A protein binder has to pay for every polar group it strips of water, and this site mixes acidic, basic and oily side chains across strands, loops and helices. The chemical problem is to cover that patchwork without stranding a charge or forcing a side chain where it has no room. The target is a GNAT family N-acetyltransferase from an uncultured Faecalibaculum species, possibly just one domain of it.

Target sequence: MKNSEHFRYRMWKQSDAWSLYRLSQDKGLAFSCDWKPHGSPMQSLEMIGSKLQNSLCRVILNMKGEAVGSVEICLPDKEITLWLTSRYAEKAACREILQSAVSFAAEEMDLDALWIGVDENSQSHRKLLEACGFQAHHWILREDIDNQEFRRIILFKKSWTDAEVSCSINEPQVS

The starting binder, a 64-residue miniprotein: MDIEIEIRYPNGVKVTASVKLSPAVYRAIEKIVEENAGKDLTISVRKRERKNYEIIEIEAEELR

Predicted structure:
């Protein structure tokens, strides 16, 4: 995943365990993921080794090299999971990161579409995805294991069919 | 995708599942069936792997 204007992307490393532990304590922005605080740095270390060290998952770094979130493209469903610490959980940052993920999916993975899920009650998150060129497609019920309940998730889709990735996800009216 | 269970309700709703239905899943399905009486729906229930656990997802699709 290529660096963008304000962010750098690399694979997670075992040495990121403390950073992940601290990030997990921050109530930030999350799409398509069930983000929970980690109980210890050891739990974070185990997650890095078992789940996050793969070619489709990236730690998001700011320009100072500090970890600020995580982005992954999950196969075979083509679903993006994105998490950002609250300090960076804003429209411009999300748009930039989602554009980088779309470019990676199109150019490196040869995909023609991506999906993102949003809790139906998250109106600001729905508007954010729309501004990024994603369109509401349908809803599902997704299990909330901790509460033994189901939550309604709206699945958003962005499709592209041309060889070149369009910037349309972030510029509906821009010249 | 393998379908392990198929149920057709009298009101026209069809449920397909690739997993055994727990009481919680069954209750969620019945709410959808009741809310959509008279509609030609297919409800799909599948298990999906997330990072460190598996979850159930239920999807409803109107046939037409």

All structures and effects here come from a prediction model, not from measurement, and real binding may differ. Mutations always refer to the binder, and each mutant is made from and compared with the incumbent, the best design so far. The first incumbent is the starting binder, which the model cannot place on the target with confidence.

## Mutant 1

In which direction does Arg46Asn/Arg50Pro/Tyr53Phe/Glu57Asp push predicted binding? Downward. The mutations remove positive charges from the second strand and the following loop, and trim a hydroxyl and an acidic side chain on the third strand. Neither design docks reliably, so no contact explains the decline.

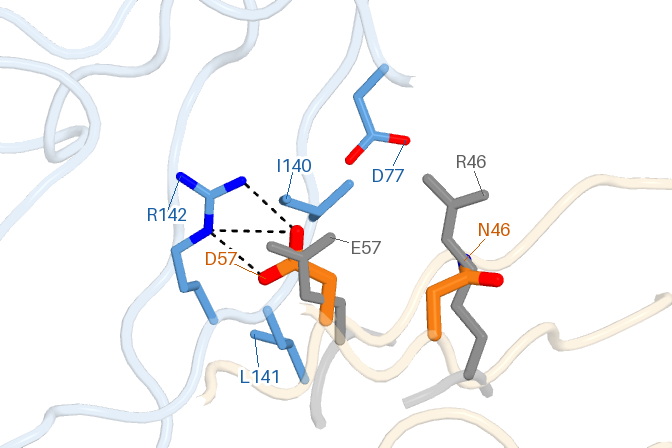
Glu57Asp and Arg46Asn near target Asp77, Ile140, Leu141 and Arg142, with old side chains gray, new ones orange and target residues blue. Only one of the repeated predictions is pictured each time, with dashes for its possible hydrogen bonds; the text goes by what most predictions agree on, which may be fewer bonds.

## Mutant 2

With Arg48Lys, would the binder be expected to hold the target more firmly? No, less firmly. Lysine keeps the positive charge on the second strand but offers fewer hydrogen-bond donors. With both placements uncertain, we cannot tell whether that matters.

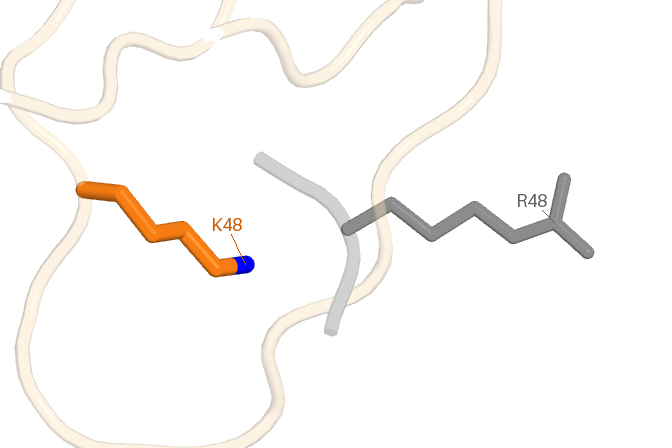
Arg48Lys, with the old binder laid onto the new pose and no target residue close enough to draw.

## Mutant 3

Is Arg50Glu likely to hurt the interaction? Yes, the model expects it to. The mutation reverses a charge in the loop between the second and third strands, but the binder still has no dependable position from which to read a cause.

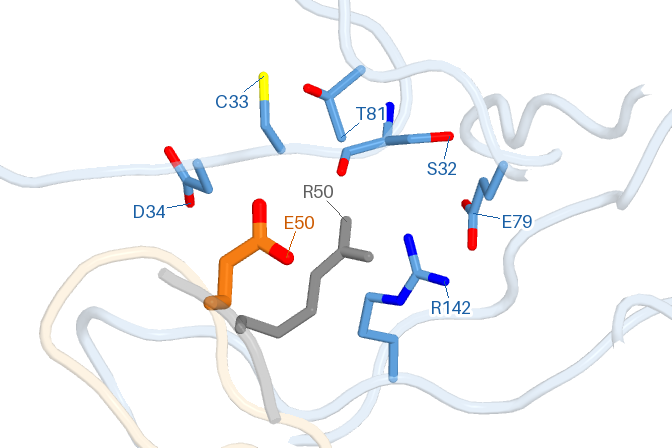
Arg50Glu with target Ser32, Cys33, Asp34, Glu79, Thr81 and Arg142.

## Mutant 4

Would Ala28Asn make predicted binding worse or better? Neither. The model does now settle on a placement, with Asn28 of the binder's helix against target Leu141 and Phe150. A polar amide may gain little from such oily neighbours, and the starting binder remains the incumbent.

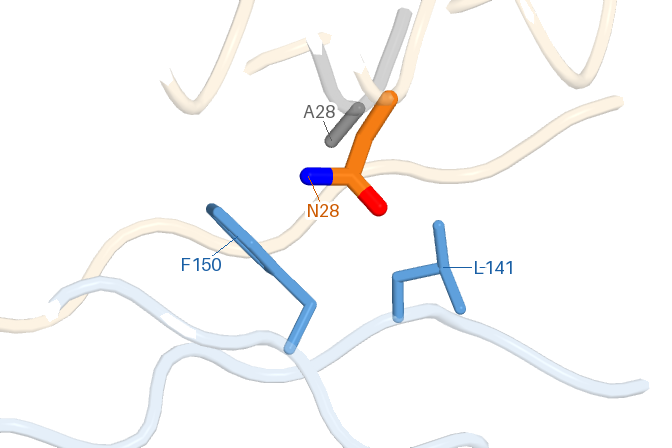
Ala28Asn beside target Leu141 and Phe150.

## Mutant 5

What is the computed verdict on Glu35Arg/Glu54Asp/Glu59Ala: tighter, looser or the same? Looser. A helix charge is reversed, while the third strand has one acid shortened and another removed. The docking stays unresolved, leaving the loss unexplained.

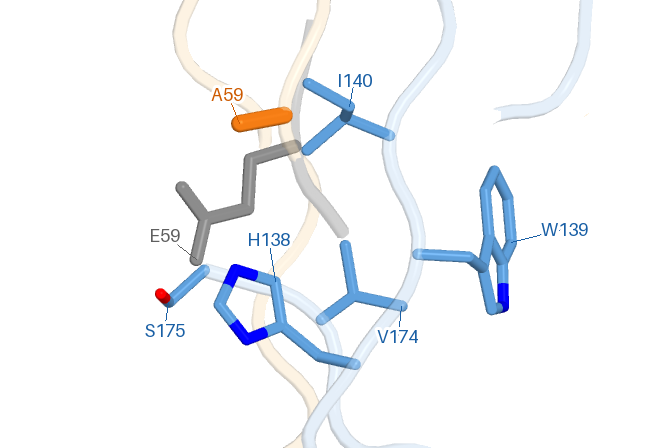
Glu59Ala with target His138, Trp139, Ile140, Val174 and Ser175.

## Mutant 6

Which way does Pro10Ile move predicted binding? Upward, and this mutant becomes the incumbent. Ile10 sits in a loop and makes no lasting contact with the target, so the benefit is presumably indirect. Replacing proline frees the backbone and restores an amide hydrogen, which may suit the binder's own fold.

The binder now has a credible placement. Its third strand runs along target residues 140 to 143, and its second strand presents arginines to target Asp77 and Glu79.

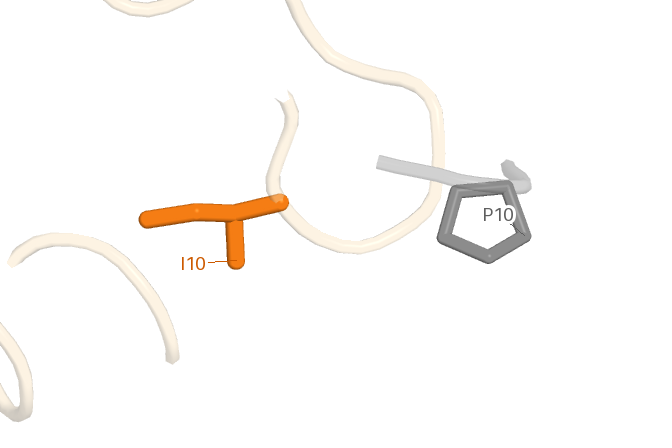
Pro10Ile, with the old binder laid onto the new pose and no target residue within drawing range.

## Mutant 7

Would Arg46Lys/Arg48Lys/Glu57Trp give a firmer predicted grip? No, a far weaker one. In the incumbent, Arg46 forms a salt bridge with target Asp77, Arg48 with target Asp77 and Glu79, and Glu57 with target Arg142. The mutant loses its defined placement. Lysines keep their charge, whereas tryptophan replaces an acid with a bulky neutral ring, making it a plausible but unproven culprit.

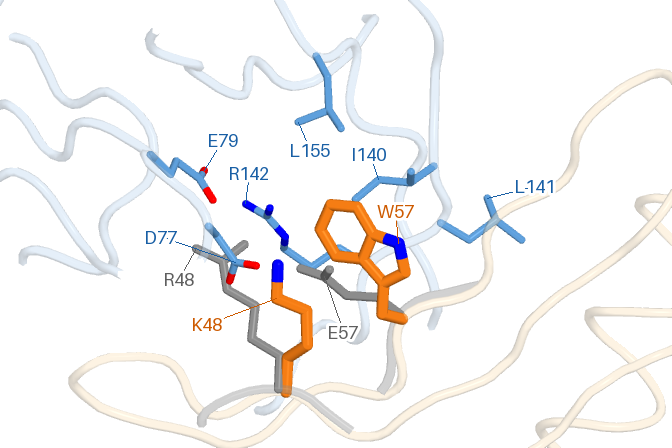
Glu57Trp and Arg48Lys laid onto the earlier pose, near target Asp77, Glu79, Ile140 and Arg142.

## Mutant 8

Should we expect Arg48Ile/Ile55Gln/Glu57Gln/Ile58Val to hurt the interaction? Yes, it probably does. Neutral residues at 48 and 57 cannot keep the salt bridges. Oily contact is also at stake, since Ile55 rests against target Arg142 and Ile145, and Ile58 against target Leu141 and Phe150. The docking becomes uncertain, and the blame cannot be divided.

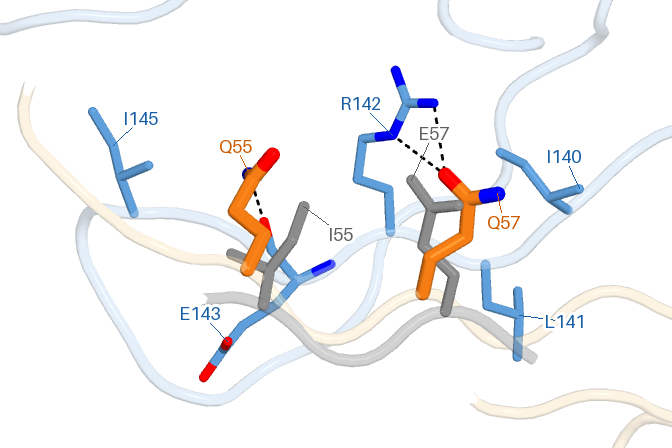
Ile55Gln and Glu57Gln beside target Ile140, Leu141, Arg142, Glu143 and Ile145.

## Mutant 9

On this incumbent, would Arg48Lys make modelled binding worse or better? Neither, and the incumbent stays. Lysine keeps the salt bridges to target Asp77 and Glu79, though it no longer nestles against Asp77, and it too lies near the like charge of target Arg142. Positive charge seems sufficient in this pose. The same mutation hurt the starting binder, so its effect depends on the background.

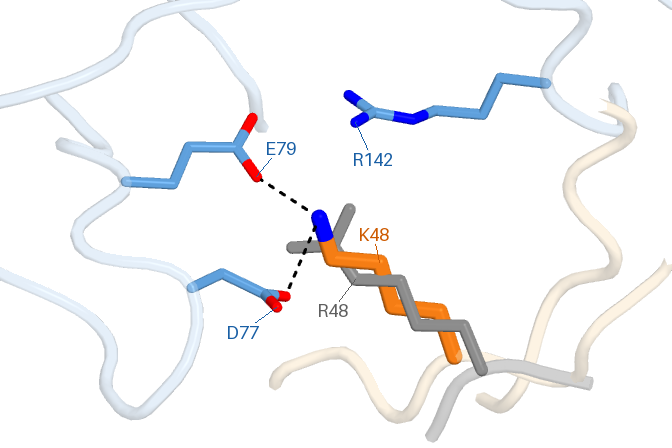
Arg48Lys with target Asp77, Glu79 and Arg142.

## Mutant 10

Is Ala24Val/Val25Asp/Arg46Asn/Glu57Trp predicted to bind tighter, looser or the same? Much looser. On the helix, Ala24 grazes target Phe150 and Val25 leans on it, so aspartate at 25 would bring a charge against an aromatic ring. The other mutations remove charged partners of target Asp77 and Arg142. Any of these could contribute to the loss of a reliable placement.

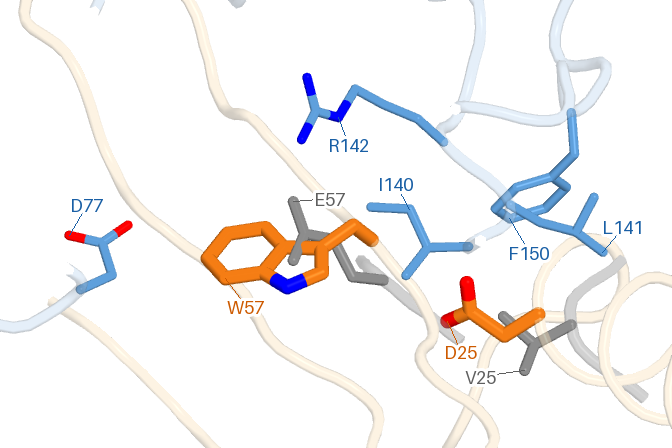
Glu57Trp and Val25Asp with target Asp77, Ile140, Leu141, Arg142 and Phe150.

## Mutant 11

In which direction does Glu54Trp push computed binding? Downward. Glu54, on the third strand, only brushes target Glu143 and Ile145, yet with tryptophan the model cannot dock the binder securely. Such faint contacts do not explain the result, though the large ring may disturb the neighbouring turn.

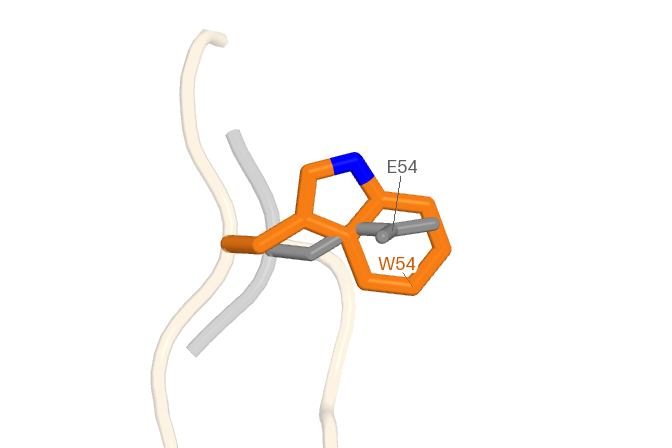
Glu54Trp, with no target residue near enough to draw.

## Mutant 12

With Arg50Tyr/Glu57Tyr/Ile58Leu, is the binder expected to hold on more firmly? No, far less firmly. In the incumbent, Arg50 hydrogen-bonds to the backbone of target Ser32, Glu57 pairs with target Arg142, and Ile58 lies against target Leu141 and Phe150. No trustworthy placement survives. As before, an aromatic ring at 57 accompanies a large loss, but never as the only mutation.

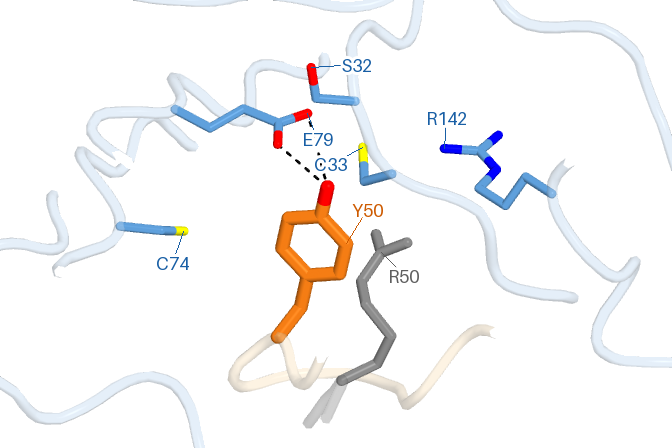
Arg50Tyr with target Ser32, Cys33, Cys74, Glu79 and Arg142.

## Mutant 13

Is Lys51Ala/Asn52Phe/Glu57Asp/Glu59Arg likely to hurt the interaction? No, it should help greatly, and this mutant becomes the incumbent. In the binder's loop, Asn52 only skimmed target Met47 and Lys51. Phe52 reaches into a largely hydrophobic pocket formed by target Cys33, Met47, Leu52, Ser70 and Trp83. Ala51 gives up a salt bridge to target Glu72, but also takes the binder's lysine away from the target's own Lys51.

Asp57 keeps the salt bridge to target Arg142. Arg59 lies against target His138 and Ile140, without the hydrogen bond that glutamate made to the histidine. The pose shifts, bringing binder Arg50 against target Cys74 and costing binder Tyr53 its hydrogen bond to target Asp34. Burial of the phenyl ring is the most tempting explanation, although it is not tested alone.

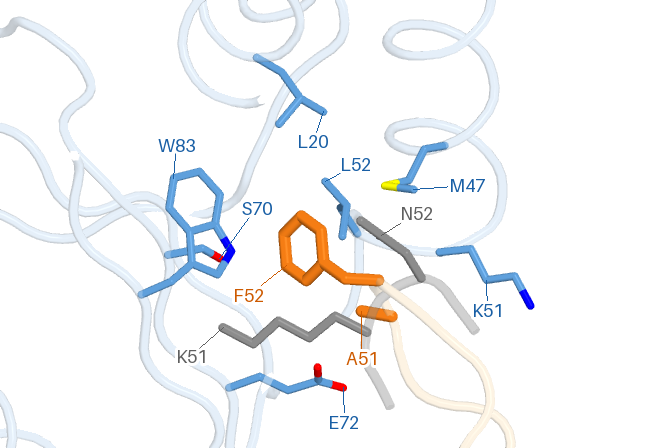
Asn52Phe and Lys51Ala, with the old binder laid onto the new pose, among target Leu20, Met47, Lys51, Leu52, Ser70, Glu72 and Trp83.

## Mutant 14

Would Thr42Leu/Tyr53Thr/Ile56Thr make predicted binding worse or better? Better, and all three mutations are carried forward. Position 42, on the second strand, has no steady target contact either way. Tyr53 lay against target Cys33, Asp34 and Ile145, whereas Thr53 hydrogen-bonds to the backbone of Asp34. Thr56 keeps the backbone hydrogen bond to target Glu143 and the contact with target Phe150.

Elsewhere, binder Phe52 now reaches target Trp12, and binder Arg48 meets target Pro76. Threonine suits strands, and the smaller side chains may let the loop seat more snugly, but the credit belongs to the set.

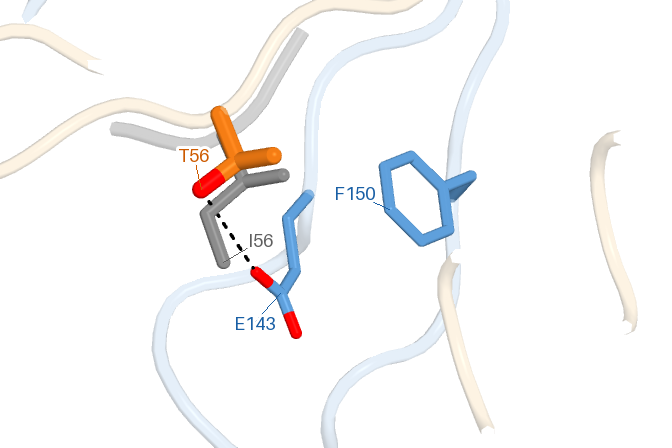
Ile56Thr beside target Glu143 and Phe150.

## Mutant 15

What is the predicted verdict on Ala51Tyr: tighter, looser or the same? Much looser. Ala51 tucks against target Cys57 while its backbone hydrogen-bonds to target Glu72. Tyrosine instead touches target Cys33, Leu52, Ser70 and Thr81, hydrogen-bonding to the last two.

The pose shifts, and binder Arg46 and Arg48 lose their close fit against target Asp77 and Pro76, respectively. The ring probably cannot fit where the methyl did. New contacts can cost more than they earn when the binder must move to make them.

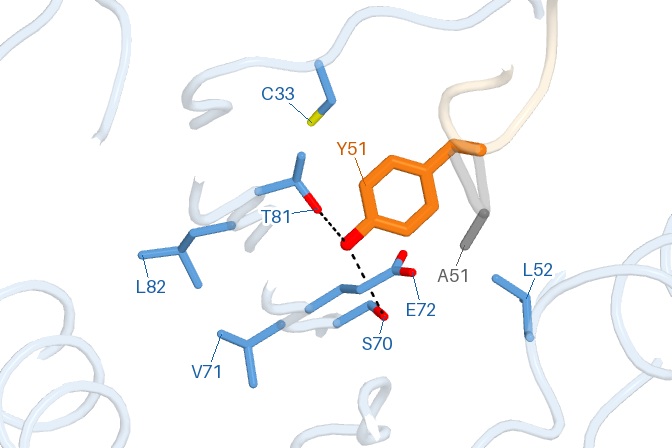
Ala51Tyr among target Cys33, Leu52, Ser70, Glu72 and Thr81.

## Mutant 16

Which way does Arg46Ser/Glu49Asn/Ile55Ala/Ile58Met move modelled binding? Sharply downward. Ser46 loses the salt bridge to target Asp77, and Asn49 loses the one to target Lys51, only grazing target Cys74. Ala55 still touches target Arg142, while Met58 keeps its backbone bond to target Leu141 and lies against that residue and Phe150. The lost charge pairs are the likeliest cause, though binder Phe52 also slips away from target Trp12.

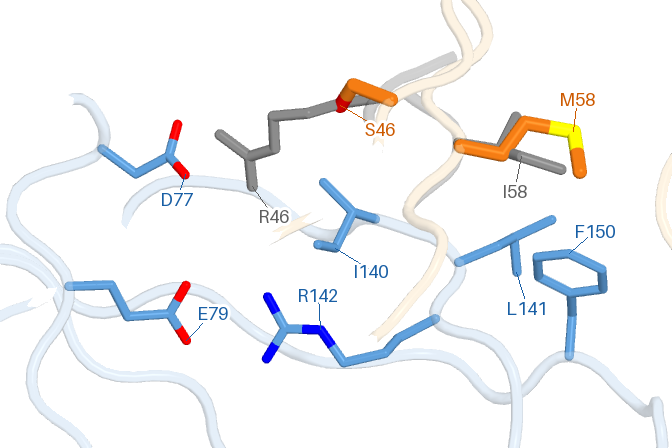
Ile58Met and Arg46Ser with target Asp77, Glu79, Ile140, Leu141, Arg142 and Phe150.

## Mutant 17

Would Ala24Gln/Arg48Tyr/Phe52Asn/Asp57Met give a firmer predicted hold? No, a far weaker one. Ala24 is marginal to the interface, but Arg48 and Asp57 pair with target Asp77 and Arg142, and Phe52 fills the pocket, whose lining now includes target Leu20 and Trp35. A small polar asparagine would fill it poorly. With ring and charges removed together, the model finds no convincing placement.

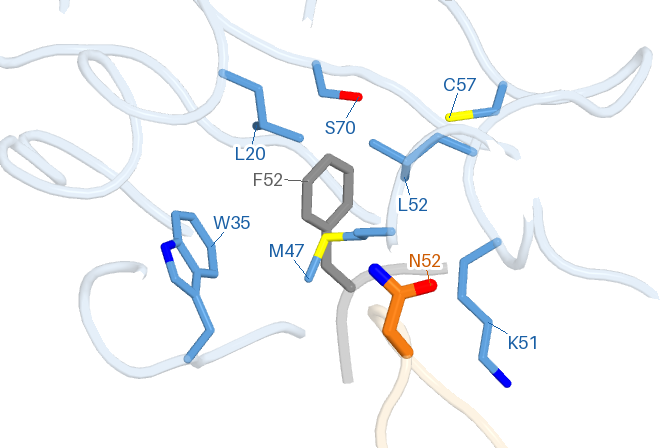
Phe52Asn among target Leu20, Trp35, Met47, Lys51, Leu52, Cys57 and Ser70.

## Mutant 18

Is Arg46Glu/Arg48Pro/Phe52Val/Ile55Leu likely to hurt the interaction? Yes, and the predicted loss is large. Both arginines were paired with target Asp77. Glutamate would repel that acid, and proline both lacks charge and tends to break strands. Valine is oily but probably too short for the pocket, while leucine is a milder change beside target Arg142. The docking dissolves, so these causes cannot be separated.

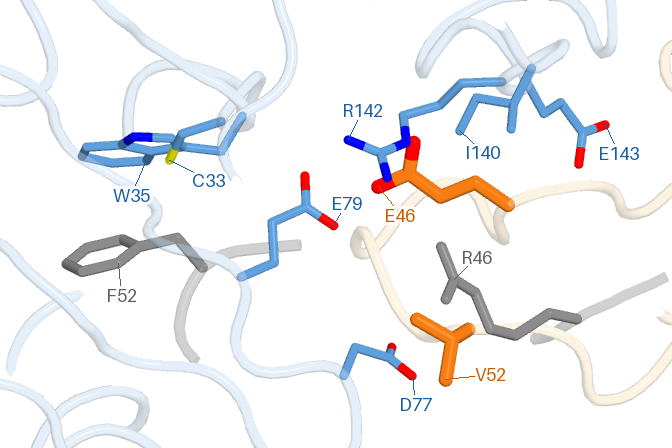
Phe52Val and Arg46Glu laid onto the earlier pose, with target Cys33, Trp35, Asp77, Glu79 and Arg142.

## Mutant 19

Would Glu54Thr make computed binding worse or better? Neither, so the incumbent stands. Neither residue keeps a steady contact with the target. This position apparently accepts a small polar replacement, although tryptophan hurt an earlier incumbent.

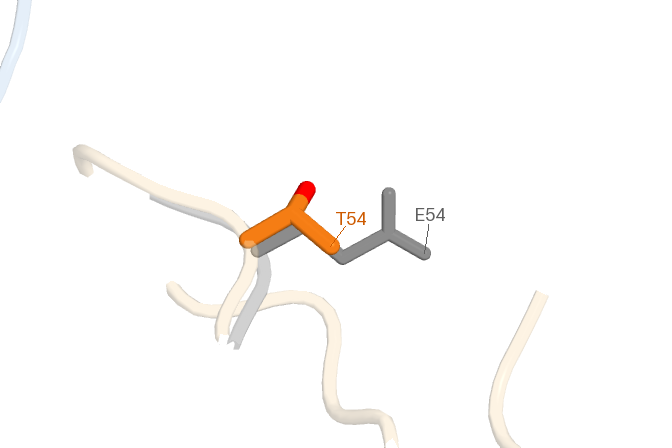
Glu54Thr, with no target residue close enough to draw.

## What the predictions favor

The best design is mutant 14, which carries Pro10Ile/Thr42Leu/Lys51Ala/Asn52Phe/Tyr53Thr/Ile56Thr/Glu57Asp/Glu59Arg. It has a confidently modelled interface and is predicted to bind far better than the starting binder.

Final sequence: MDIEIEIRYINGVKVTASVKLSPAVYRAIEKIVEENAGKDLLISVRKRERAFTEITDIRAEELR

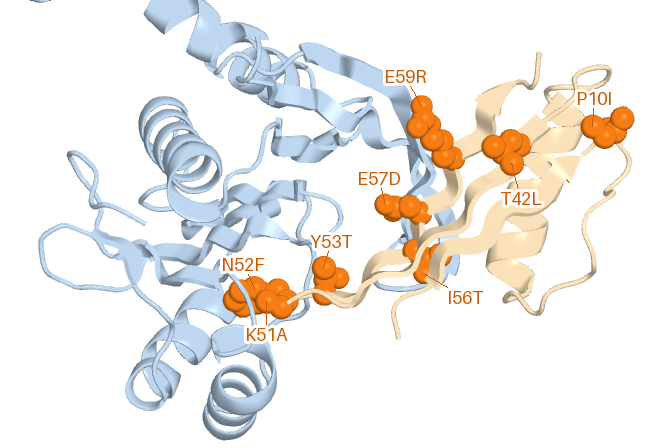
The whole final complex, with the target pale blue, the binder pale orange and side chains that differ from the start as orange spheres.

The predictions favor a large hydrophobic ring at binder position 52, in the pocket lined by target Trp12, Leu20, Trp35, Met47, Leu52 and Trp83, with a small residue beside it at 51. They also favor a third strand whose backbone at 56 and 58 pairs with target Glu143 and Leu141, with Thr53 bonding to the backbone of target Asp34. Binder Val25, Ala28, Ile32 and Ile58 supply nonpolar cover for target Leu141 and Phe150.

Around this core, the modelled interface matches charges. Positive side chains at binder 46, 48 and 50 face the acidic patch of target Asp77 and Glu79, and lysine can serve at 48 in at least one background. Acids at binder 49 and 57 meet target Lys51 and Arg142.

On this evidence, avoid tyrosine at binder 51, tryptophan at 54 and a return to proline at 10. Shrinking Phe52, removing the paired charges and placing an aromatic ring at 57 also look unfavorable, though in the docked designs those changes appear only alongside other mutations.